# Reading a nanobody's interface with a DUF4404 protein, one variant at a time

The target, a DUF4404 domain-containing protein from unclassified Gammaproteobacteria: MSDIKLQNELEKLRREVNNPASDNEAIREKLNLLINDIEKKLDQPADEDHHRYLVRGIKDAIRQFESEHLRATAILNDIMVILSNMGI

The starting nanobody, numbered straight along its chain: QVQLQESGGGLVQPGGSLRLSCAASGTIASIPRMGWYRQAPGKERELVASISKKGRAIYAESVEGRFTISRDNVKNTLYLQMNSLKPEDTAMYYCRDVENQSWGQGTQVTVSS

The predicted pose of the binder on its target:
Amino acid sequence: MSDIKLQNELEKLRREVNNPASDNEAIREKLNLLINDIEKKLDQPADEDHHRYLVRGIKDAIRQFESEHLRATAILNDIMVILSNMGI
Amino acid sequence: QVQLQESGGGLVQPGGSLRLSCAASGTIASIPRMGWYRQAPGKERELVASISKKGRAIYAESVEGRFTISRDNVKNTLYLQMNSLKPEDTAMYYCRDVENQSWGQGTQVTVSS
């Protein structure tokens, strides 16, 4: 249930990274690293250490991106809700 | 760059079964996650099922228990076994490497009495 929602949000995030209107290479690189970490969460949902690492990384990205990437920030906030619902 | 071709769609009665195939032009063994998606007329394309290269599957709630995704890394083919089909499963079905941004032509599944 929550893993299908997580994959759907991950695919939205991939579309944002590939959006040619984006012009910030450092943000794109950070988003790509987060995408890899989210994919690991989908493959290893019981890894609690990775889950906590991922939550922290997303929180840091949201704080860093703030008003510079409103769509990416919105997607990351939705992912945070999904991760909290997975009960870790 | 691996090219994917969907097949196996058709017209089937409610309660019937179909097996969709997604033939790849090259190796799929290293592709981290592949998926089946569908789009009904007037609706957004939706994820139906995906499977990682380690074999972990994810299903939409509407198909869980009825559909089975699998991948055959020897034949380089992705499958979707669809059982207990319902009229609401009527859609164009697409396979994809989930990291790829392009779509194929798809294969039509029509469930009608």
């Amino acid at each position: 249930m929550s893993d299908i929602k997580l994959q759907n949000e991950l695919e939205k995030l991939r579309r944002e990274v590939n959006n040619p209107a984006s012009d910030n290479e450092a943000i794109r690189e950070k988003l790509n690293l987060l995408i890899n970490d989210i994919e690991k969460k989908l493959d290893q949902p019981a890894d609690e250490d990775h889950h906590r690492y991922l939550v922290r990384g997303i929180k840091d990205a949201i704080r860093q991106f703030e008003s510079e990437h409103l769509r990416a920030t919105a997607i990351l906030n939705d992912i945070m809700v999904i991760l909290s619902n997975m009960g870790i | 760059q691996v090219q994917l071709q969907e097949s196996g769609g058709g017209l089937v009665q409610p309660g019937g079964s179909l097996r969709l195939s997604c033939a790849a032009s090259g190796t799929i063994a290293s592709i981290p996650r592949m998926g089946w998606y569908r789009q009904a007329p007037g609706k957004e394309r939706e994820l139906v099922a995906s499977i990682s290269k380690k074999g972990r599957a994810i299903y939409a709630e509407s198909v869980e228990g009825r559909f089975t995704i699998s991948r055959d890394n020897v034949k380089n083919t992705l499958y979707l076994q669809m059982n207990s089909l319902k009229p609401e499963d009527t859609a164009m079905y697409y396979c994809r490497d989930v990291e790829n941004q392009s779509w194929g032509q798809g294969t039509q599944v029509t469930v009608s009495s």

Everything said here about binding, structures and outcomes alike, is computed by structure prediction, not measured.

## CDR1 and CDR2 around Asp43

The starting design is the first parent. The first variant carries two CDR2 mutations, R56S and Y59S. In the parent, the side chain of Arg56 hydrogen-bonds to the backbone of the target's Leu42 and rests against Asp43 and Pro45, while Tyr59 only grazes Ile4. Does R56S with Y59S disrupt the binder's association with the target?

Prediction: Yes, association is strongly disrupted, and the parent stays as it was. The model finds no trustworthy placement for the variant, so there are no new contacts to read. Serine is short and uncharged, so it probably cannot replace arginine's long reach, though the two mutations are not separated.

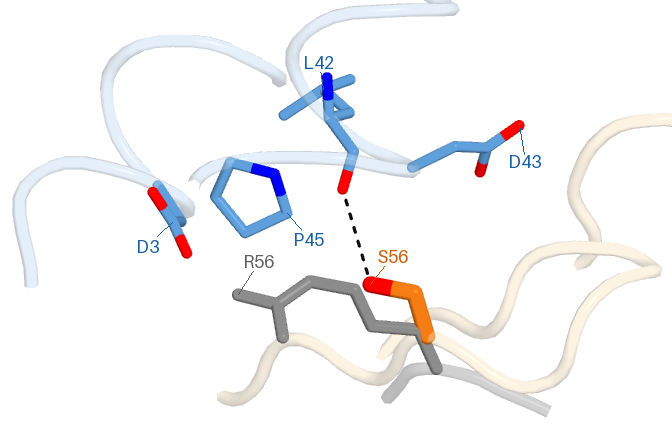
R56S in close-up, with the old side chain gray, the new one orange and the target's Asp3, Leu42, Asp43 and Pro45 blue. Here and below, any dashes link polar atoms that lie close in one sampled model; the text goes by what most predictions agree on, which may be fewer bonds.

The next variant joins R33V in CDR1 to Q101S in CDR3. The parent's Arg33 forms salt bridges with the target's Glu39 and Asp43; Gln101 lies loosely near Arg14, Arg15 and Asn18. In the computational model, does this pair tighten or loosen the complex?

Prediction: It loosens the complex greatly, and the parent is kept. Again no reliable pose emerges. Valine has no charge to offer two acids, which probably matters here, but Q101S may contribute too.

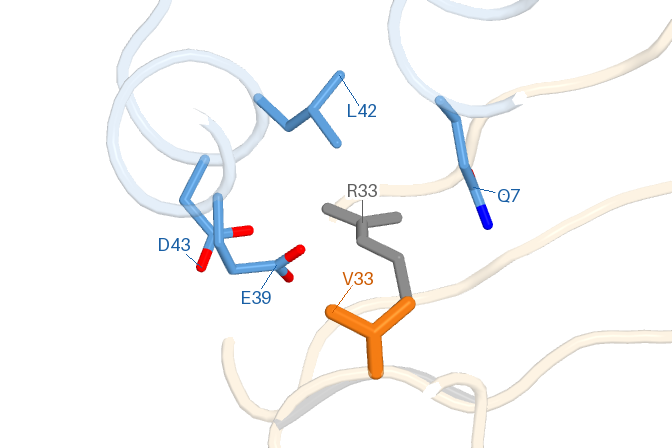
R33V, with the variant laid onto the parent's pose, beside the target's Gln7, Glu39, Leu42 and Asp43.

Now I31S in CDR1 is paired with K54P in CDR2. Ile31 has no lasting contact with the target, and Lys54 merely brushes Gln44. With this variant, does the binder become less sticky toward the target?

Prediction: No, it becomes stickier, and both mutations carry forward into a new parent. Pro54 now rests on the target's Asp43, while Ser31 still touches nothing steadily. Elsewhere, Arg33 gains packing on Gln7 and Leu42, and Val98 gains packing on Arg14, where Glu99 loses its own. The new contact hints at K54P, since compact proline can sit close to the target, but no variant isolates it from I31S.

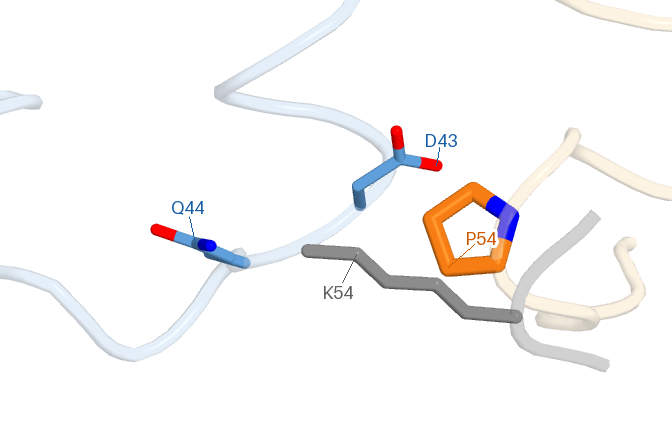
K54P in close-up, with the target's Asp43 and Gln44.

The next variant puts two acids into CDR2, S50D and I58D. In the parent, Ser50 hydrogen-bonds to the target's Gln7, and Ile58 packs against Asp3, Ile4 and Leu42. Does S50D with I58D disrupt the binder's association with the target?

Prediction: Yes, association is strongly disrupted, and the parent is unchanged. The variant has no dependable pose. An aspartate at 58 would set a negative charge beside greasy Ile4 and Leu42 and acidic Asp3, a likely mismatch, although S50D could also be at fault.

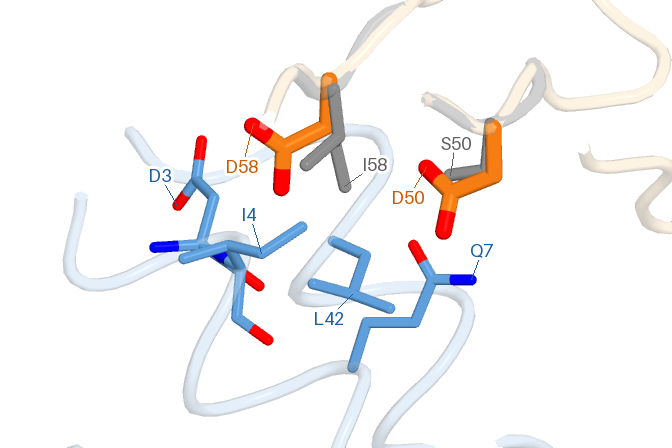
S50D and I58D, with the variant laid onto the parent's pose, beside the target's Asp3, Ile4, Gln7 and Leu42.

## CDR3 beside Arg14, with CDR1 and CDR2 again

Two neighbours in CDR3 change next, V98T and E99Y. Val98 packs on the target's Arg14, and Glu99 makes light contact with the same residue. In the computational model, do these mutations tighten or loosen the complex?

Prediction: They loosen it greatly, so the parent stands. Tyr99 does pack on Arg14, but Thr98 now sits against Glu11, and the binder's Tyr37 loses its packing there. Exchanging glutamate for tyrosine removes a negative charge near a positive arginine, which may cost more than the added packing returns.

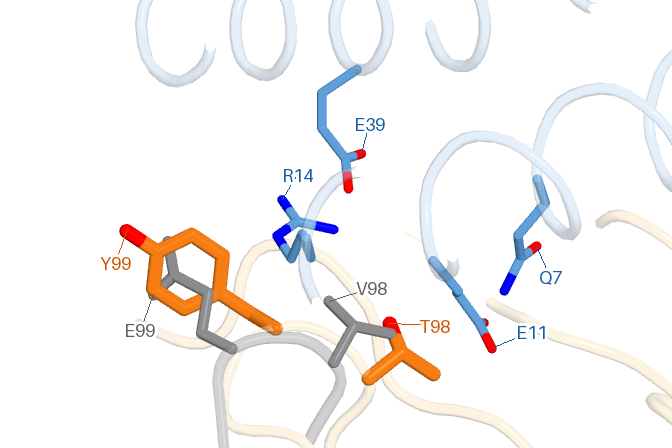
V98T and E99Y in close-up, with the target's Gln7, Glu11, Arg14 and Glu39.

The following variant combines R33H in CDR1 with S50L in CDR2. Arg33 holds its salt bridges to the target's Glu39 and Asp43 and packs on Gln7 and Leu42; Ser50 hydrogen-bonds to Gln7. If you can, please tell me: does the binder become less sticky toward the target?

Prediction: Yes, less sticky, and the parent is retained. The modelled binder moves to another part of the target. There His33 packs on Ile62, Glu66 and Thr73 and its side chain hydrogen-bonds to the backbone of Glu66, while Leu50 packs on Thr73 and Ala74. Histidine is shorter and less firmly charged than arginine, and leucine cannot hydrogen-bond to Gln7 through its side chain; either change could weaken the original site's hold.

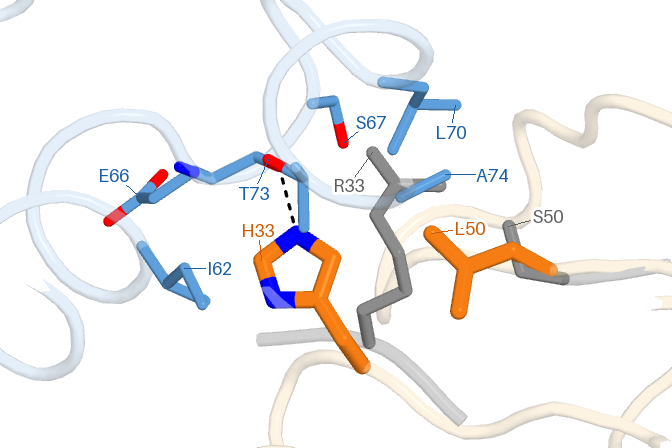
R33H and S50L, with the old binder laid onto the new pose, beside the target's Ile62, Glu66, Ser67, Leu70, Thr73 and Ala74.

Next come A57T in CDR2 and E99Y in CDR3. Ala57 has no steady contact with the target, and Glu99 lies lightly against Arg14. Does A57T with E99Y disrupt the binder's association with the target?

Prediction: Yes, association is strongly disrupted, and the parent remains. Thr57 touches nothing steadily, Tyr99 skims Arg14 and Asn36, and Val98 shifts its packing from Arg14 to Glu11. The lost negative charge beside Arg14 is the likelier cause, though A57T is not ruled out.

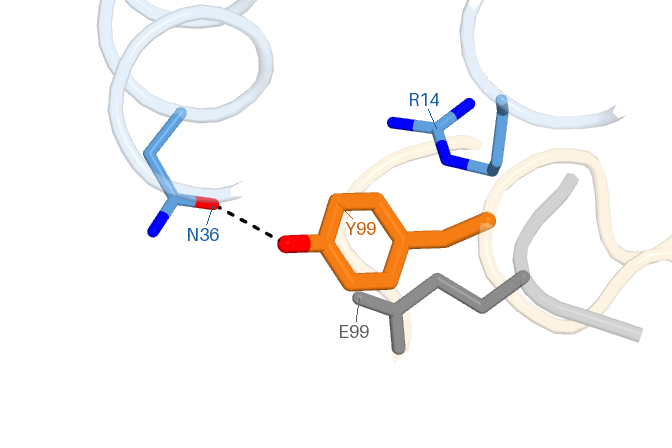
E99Y in close-up, with the target's Arg14 and Asn36.

Here E99Y is joined by Q101E, also in CDR3. Glu99 touches the target's Arg14 lightly, and Gln101 is just as loosely placed near Arg15 and Asn18. In the computational model, does this pair tighten or loosen the complex?

Prediction: It loosens the complex greatly, leaving the parent in place. Glu101 gains a hydrogen bond to Asn18 and Tyr99 packs on Arg14. Against that, Val98 swaps Arg14 for Glu11, and Arg33 no longer packs on Gln7. The new hydrogen bond evidently does not make up for the rest, perhaps because Arg14 has again lost its acidic neighbour at 99.

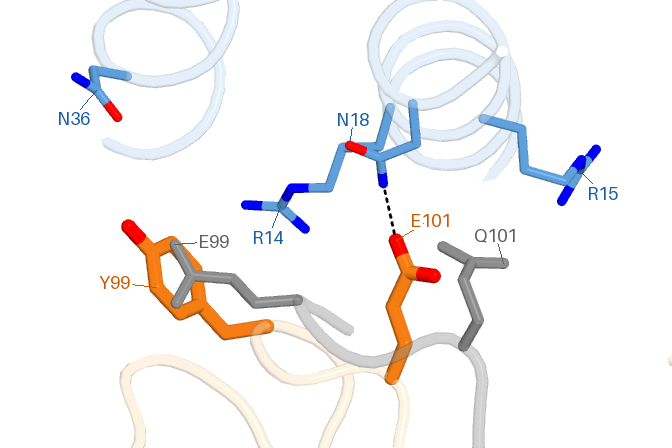
E99Y and Q101E in close-up, with the target's Arg14, Arg15, Asn18 and Asn36.

I58H in CDR2 now comes with R96A in CDR3. Ile58 packs on the target's Asp3, Ile4 and Leu42; Arg96 forms a salt bridge with Glu11. With this variant, does the binder become less sticky toward the target?

Prediction: Yes, much less sticky, and the parent holds. No pose can be trusted. Histidine is more polar than isoleucine, and alanine has no charge to pair with Glu11, so both mutations are plausible causes.

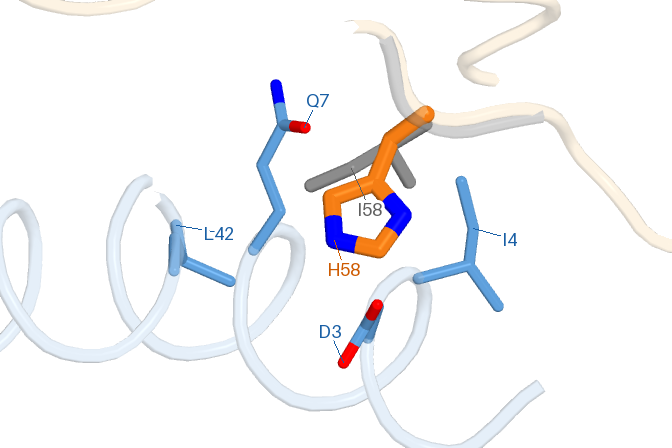
I58H, with the variant laid onto the parent's pose, beside the target's Asp3, Ile4, Gln7 and Leu42.

The next variant has P54K, which restores the starting design's lysine in CDR2, and E99Y in CDR3. Pro54 packs on the target's Asp43, and Glu99 lightly meets Arg14. Does P54K with E99Y disrupt the binder's association with the target?

Prediction: Yes, association is strongly disrupted, and the parent keeps its proline. Lys54 makes only passing contact with Asp43 and Gln44, Tyr99 does little more at Arg14, and Val98 again turns from Arg14 to Glu11. E99Y has now met a large predicted loss with four different partners, which points to a need for negative charge at 99, though it has never been tried alone.

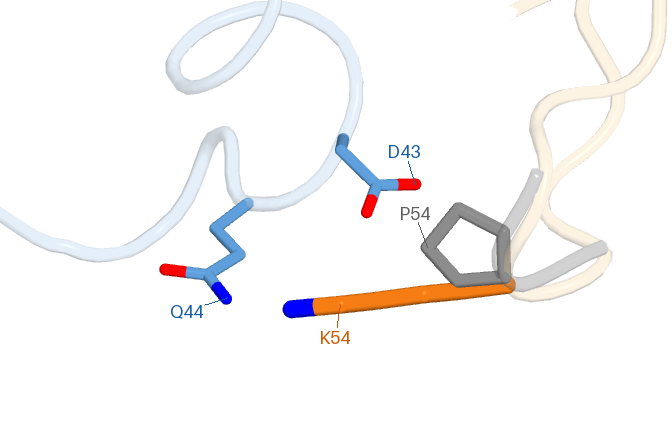
P54K in close-up, with the target's Asp43 and Gln44.

V98I and Q101H both fall in CDR3. Val98 packs on the target's Arg14, and Gln101 hovers near Arg15 and Asn18. In the computational model, do they tighten or loosen the complex?

Prediction: They loosen it greatly, so the parent is unchanged. The model offers no credible pose. Isoleucine is only slightly larger than valine and just as greasy, so the contacts do not explain so large a drop.

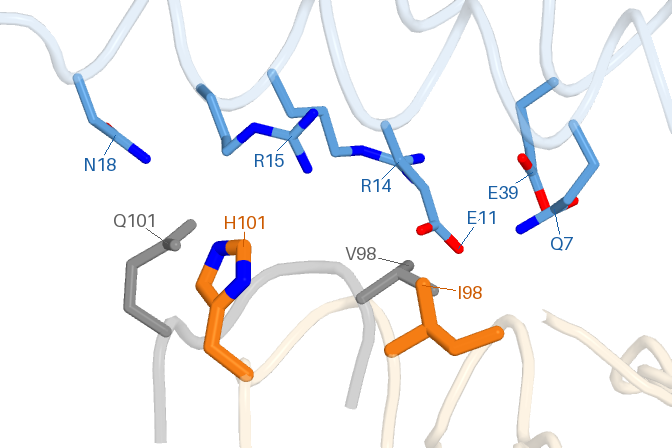
V98I and Q101H in close-up, with the target's Gln7, Glu11, Arg14, Arg15, Asn18 and Glu39.

## CDR1 at Glu39 and CDR3 at Asn18

P32V in CDR1 is paired with Q101E in CDR3. Pro32 sits loosely by the target's Arg14 and Glu39, and Gln101 by Arg15 and Asn18. With this variant, does the binder become less sticky toward the target?

Prediction: No, it becomes stickier, and both mutations carry forward into a new parent. Val32 packs on Glu39, and Glu101 hydrogen-bonds to Asn18. Two loose contacts become firmer ones, which fits the predicted gain without showing which matters more.

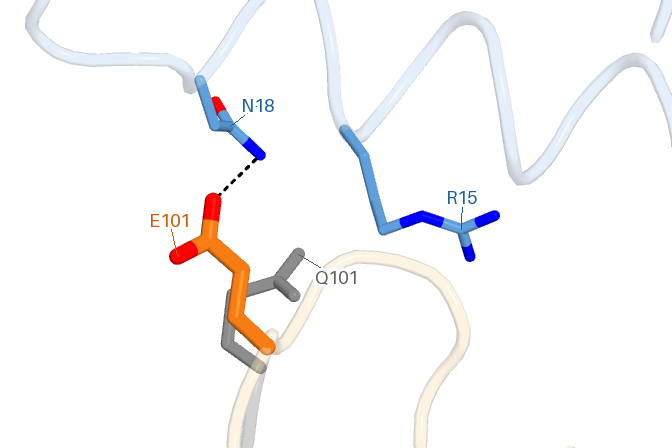
Q101E in close-up, with the target's Arg15 and Asn18.

V32T in CDR1 now meets I58F in CDR2. Val32 packs on the target's Glu39, and Ile58 on Asp3, Ile4 and Leu42. Does V32T with I58F disrupt the binder's association with the target?

Prediction: Yes, association is strongly disrupted, and the parent keeps both residues. No dependable pose results. Phenylalanine is greasy like isoleucine but bulkier and flat, so it may not fit the same space; V32T may also play a part.

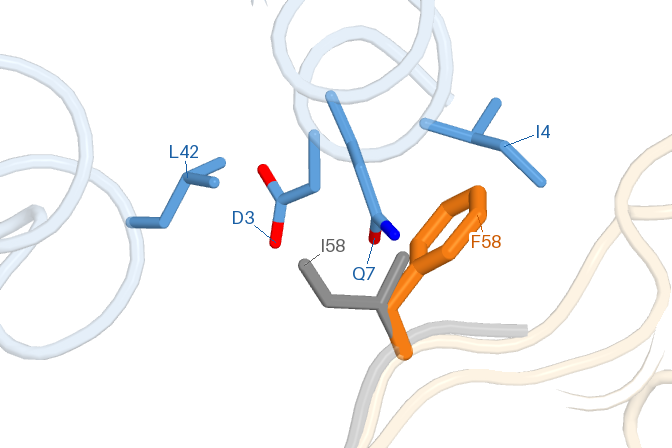
I58F, with the variant laid onto the parent's pose, beside the target's Asp3, Ile4, Gln7 and Leu42.

Next are R33Y in CDR1 and V98K in CDR3. Arg33 has its salt bridges to the target's Glu39 and Asp43 and its packing on Gln7 and Leu42, while Val98 packs on Arg14. In the computational model, does this pair tighten or loosen the complex?

Prediction: It loosens the complex greatly, and the parent stays. The pose is not one to rely on. Tyrosine lacks arginine's positive charge, and lysine would bring a second positive charge up to Arg14; either could be costly.

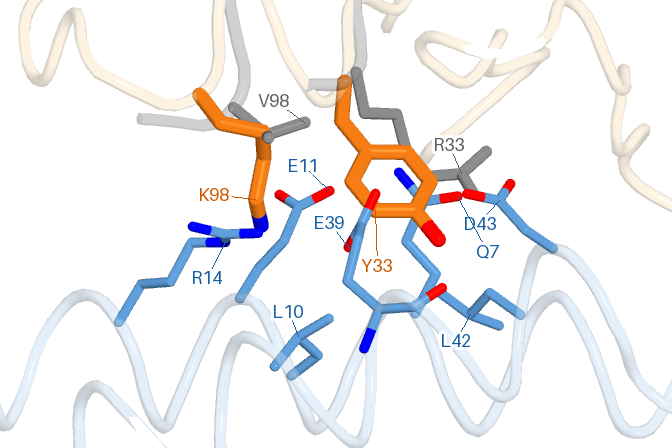
R33Y and V98K, with the variant laid onto the parent's pose, beside the target's Gln7, Leu10, Glu11, Arg14, Glu39, Leu42 and Asp43.

## The outer contacts and the charged centre

P54A in CDR2 is combined with E101S in CDR3. Pro54 packs on the target's Asp43, and Glu101 hydrogen-bonds to Asn18. If you can, please tell me: does the binder become less sticky toward the target?

Prediction: No, about equally sticky, and the parent is not replaced. Ala54 only skims Asp43, and Ser101 has no steady contact. Both residues are smaller than those they replace, yet the rest of the interface seems able to absorb the lost contacts.

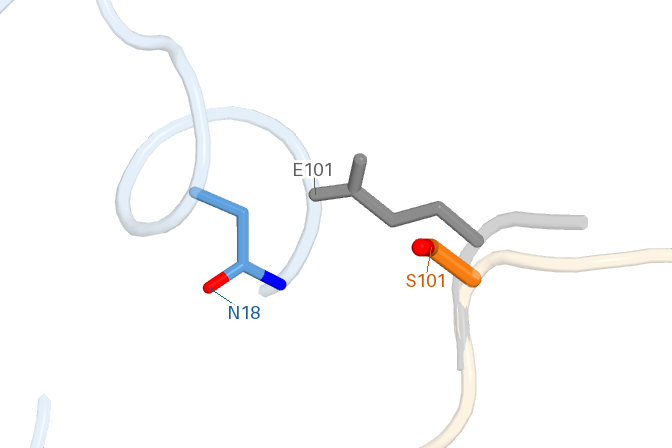
E101S in close-up, with the target's Asn18.

S50G in CDR2 is next, with R96I in CDR3. Ser50 hydrogen-bonds to the target's Gln7, and Arg96 forms a salt bridge with Glu11. Does S50G with R96I disrupt the binder's association with the target?

Prediction: Yes, association is strongly disrupted, and the parent remains. No pose stands out as believable. Glycine has no side chain to reach Gln7, and isoleucine has no charge for Glu11, so either loss may be responsible.

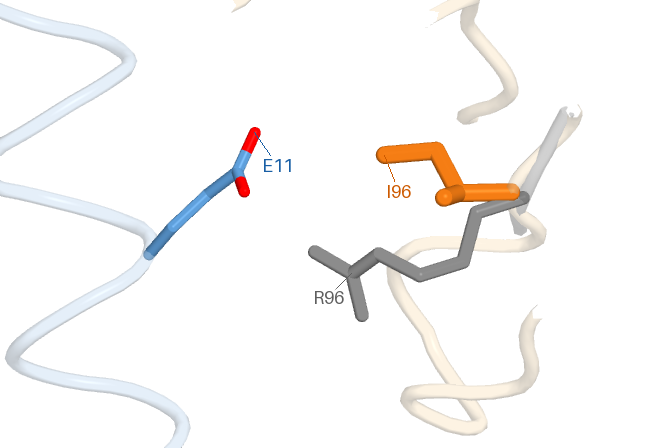
R96I, with the variant laid onto the parent's pose, beside the target's Glu11.

R33H in CDR1 returns, this time with Y59R in CDR2. Arg33 contacts the target's Glu39, Asp43, Gln7 and Leu42 as before, and Tyr59 barely reaches Ile4. In the computational model, does this variant tighten or loosen the complex?

Prediction: It loosens the complex greatly, and the parent stands. The model commits to no pose. Histidine's shorter reach and weaker positive charge probably serve the two acids poorly, though Y59R is an untested influence of its own.

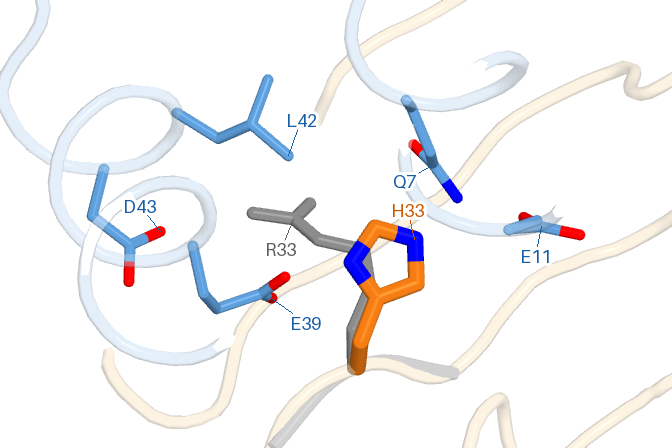
R33H, with the variant laid onto the parent's pose, beside the target's Gln7, Glu11, Glu39, Leu42 and Asp43.

## The whole interface

The best design overall is the last parent, which carries I31S, P32V, K54P and Q101E and is predicted to be far better than the start: QVQLQESGGGLVQPGGSLRLSCAASGTIASSVRMGWYRQAPGKERELVASISKPGRAIYAESVEGRFTISRDNVKNTLYLQMNSLKPEDTAMYYCRDVENESWGQGTQVTVSS

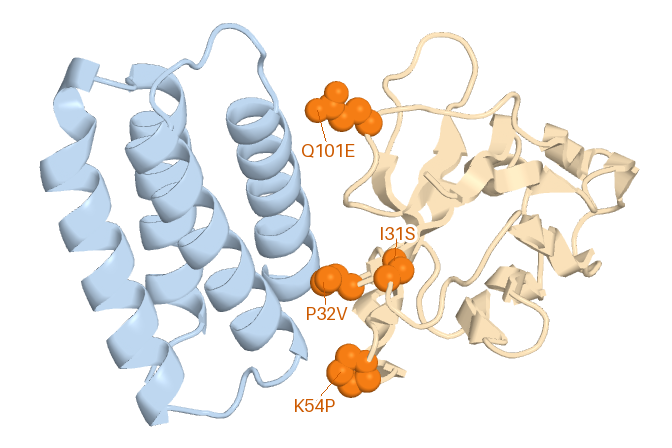
The whole final complex, with the target pale blue, the binder pale orange and the side chains that differ from the start as orange spheres.

The predictions favor a binder that matches this target's charges. In CDR1, position 33 wants arginine, facing Glu39 and Asp43: valine, tyrosine and histidine all accompany losses. In CDR3, Arg96 answers Glu11, and neither alanine nor isoleucine keeps that salt bridge. Glu99 suits Arg14, and tyrosine there coincides with a large loss every time.

Between the charges, position 58 favors a greasy, mid-sized isoleucine against Ile4 and Leu42; avoid acidic, polar or bulky aromatic replacements. Position 50 favors small, hydrogen-bonding serine near Gln7, and position 56 a long arginine reaching Leu42, Asp43 and Pro45. Valine looks best kept at 98, where threonine, isoleucine and lysine all appear in losing variants, for reasons that are not fully clear.

Positions 54 and 101 look more forgiving, since alanine and serine there leave the prediction about level. Valine at 32 arrives with a gain. Nearly all these lessons come from paired mutations, so they are best held as likely preferences, not settled rules.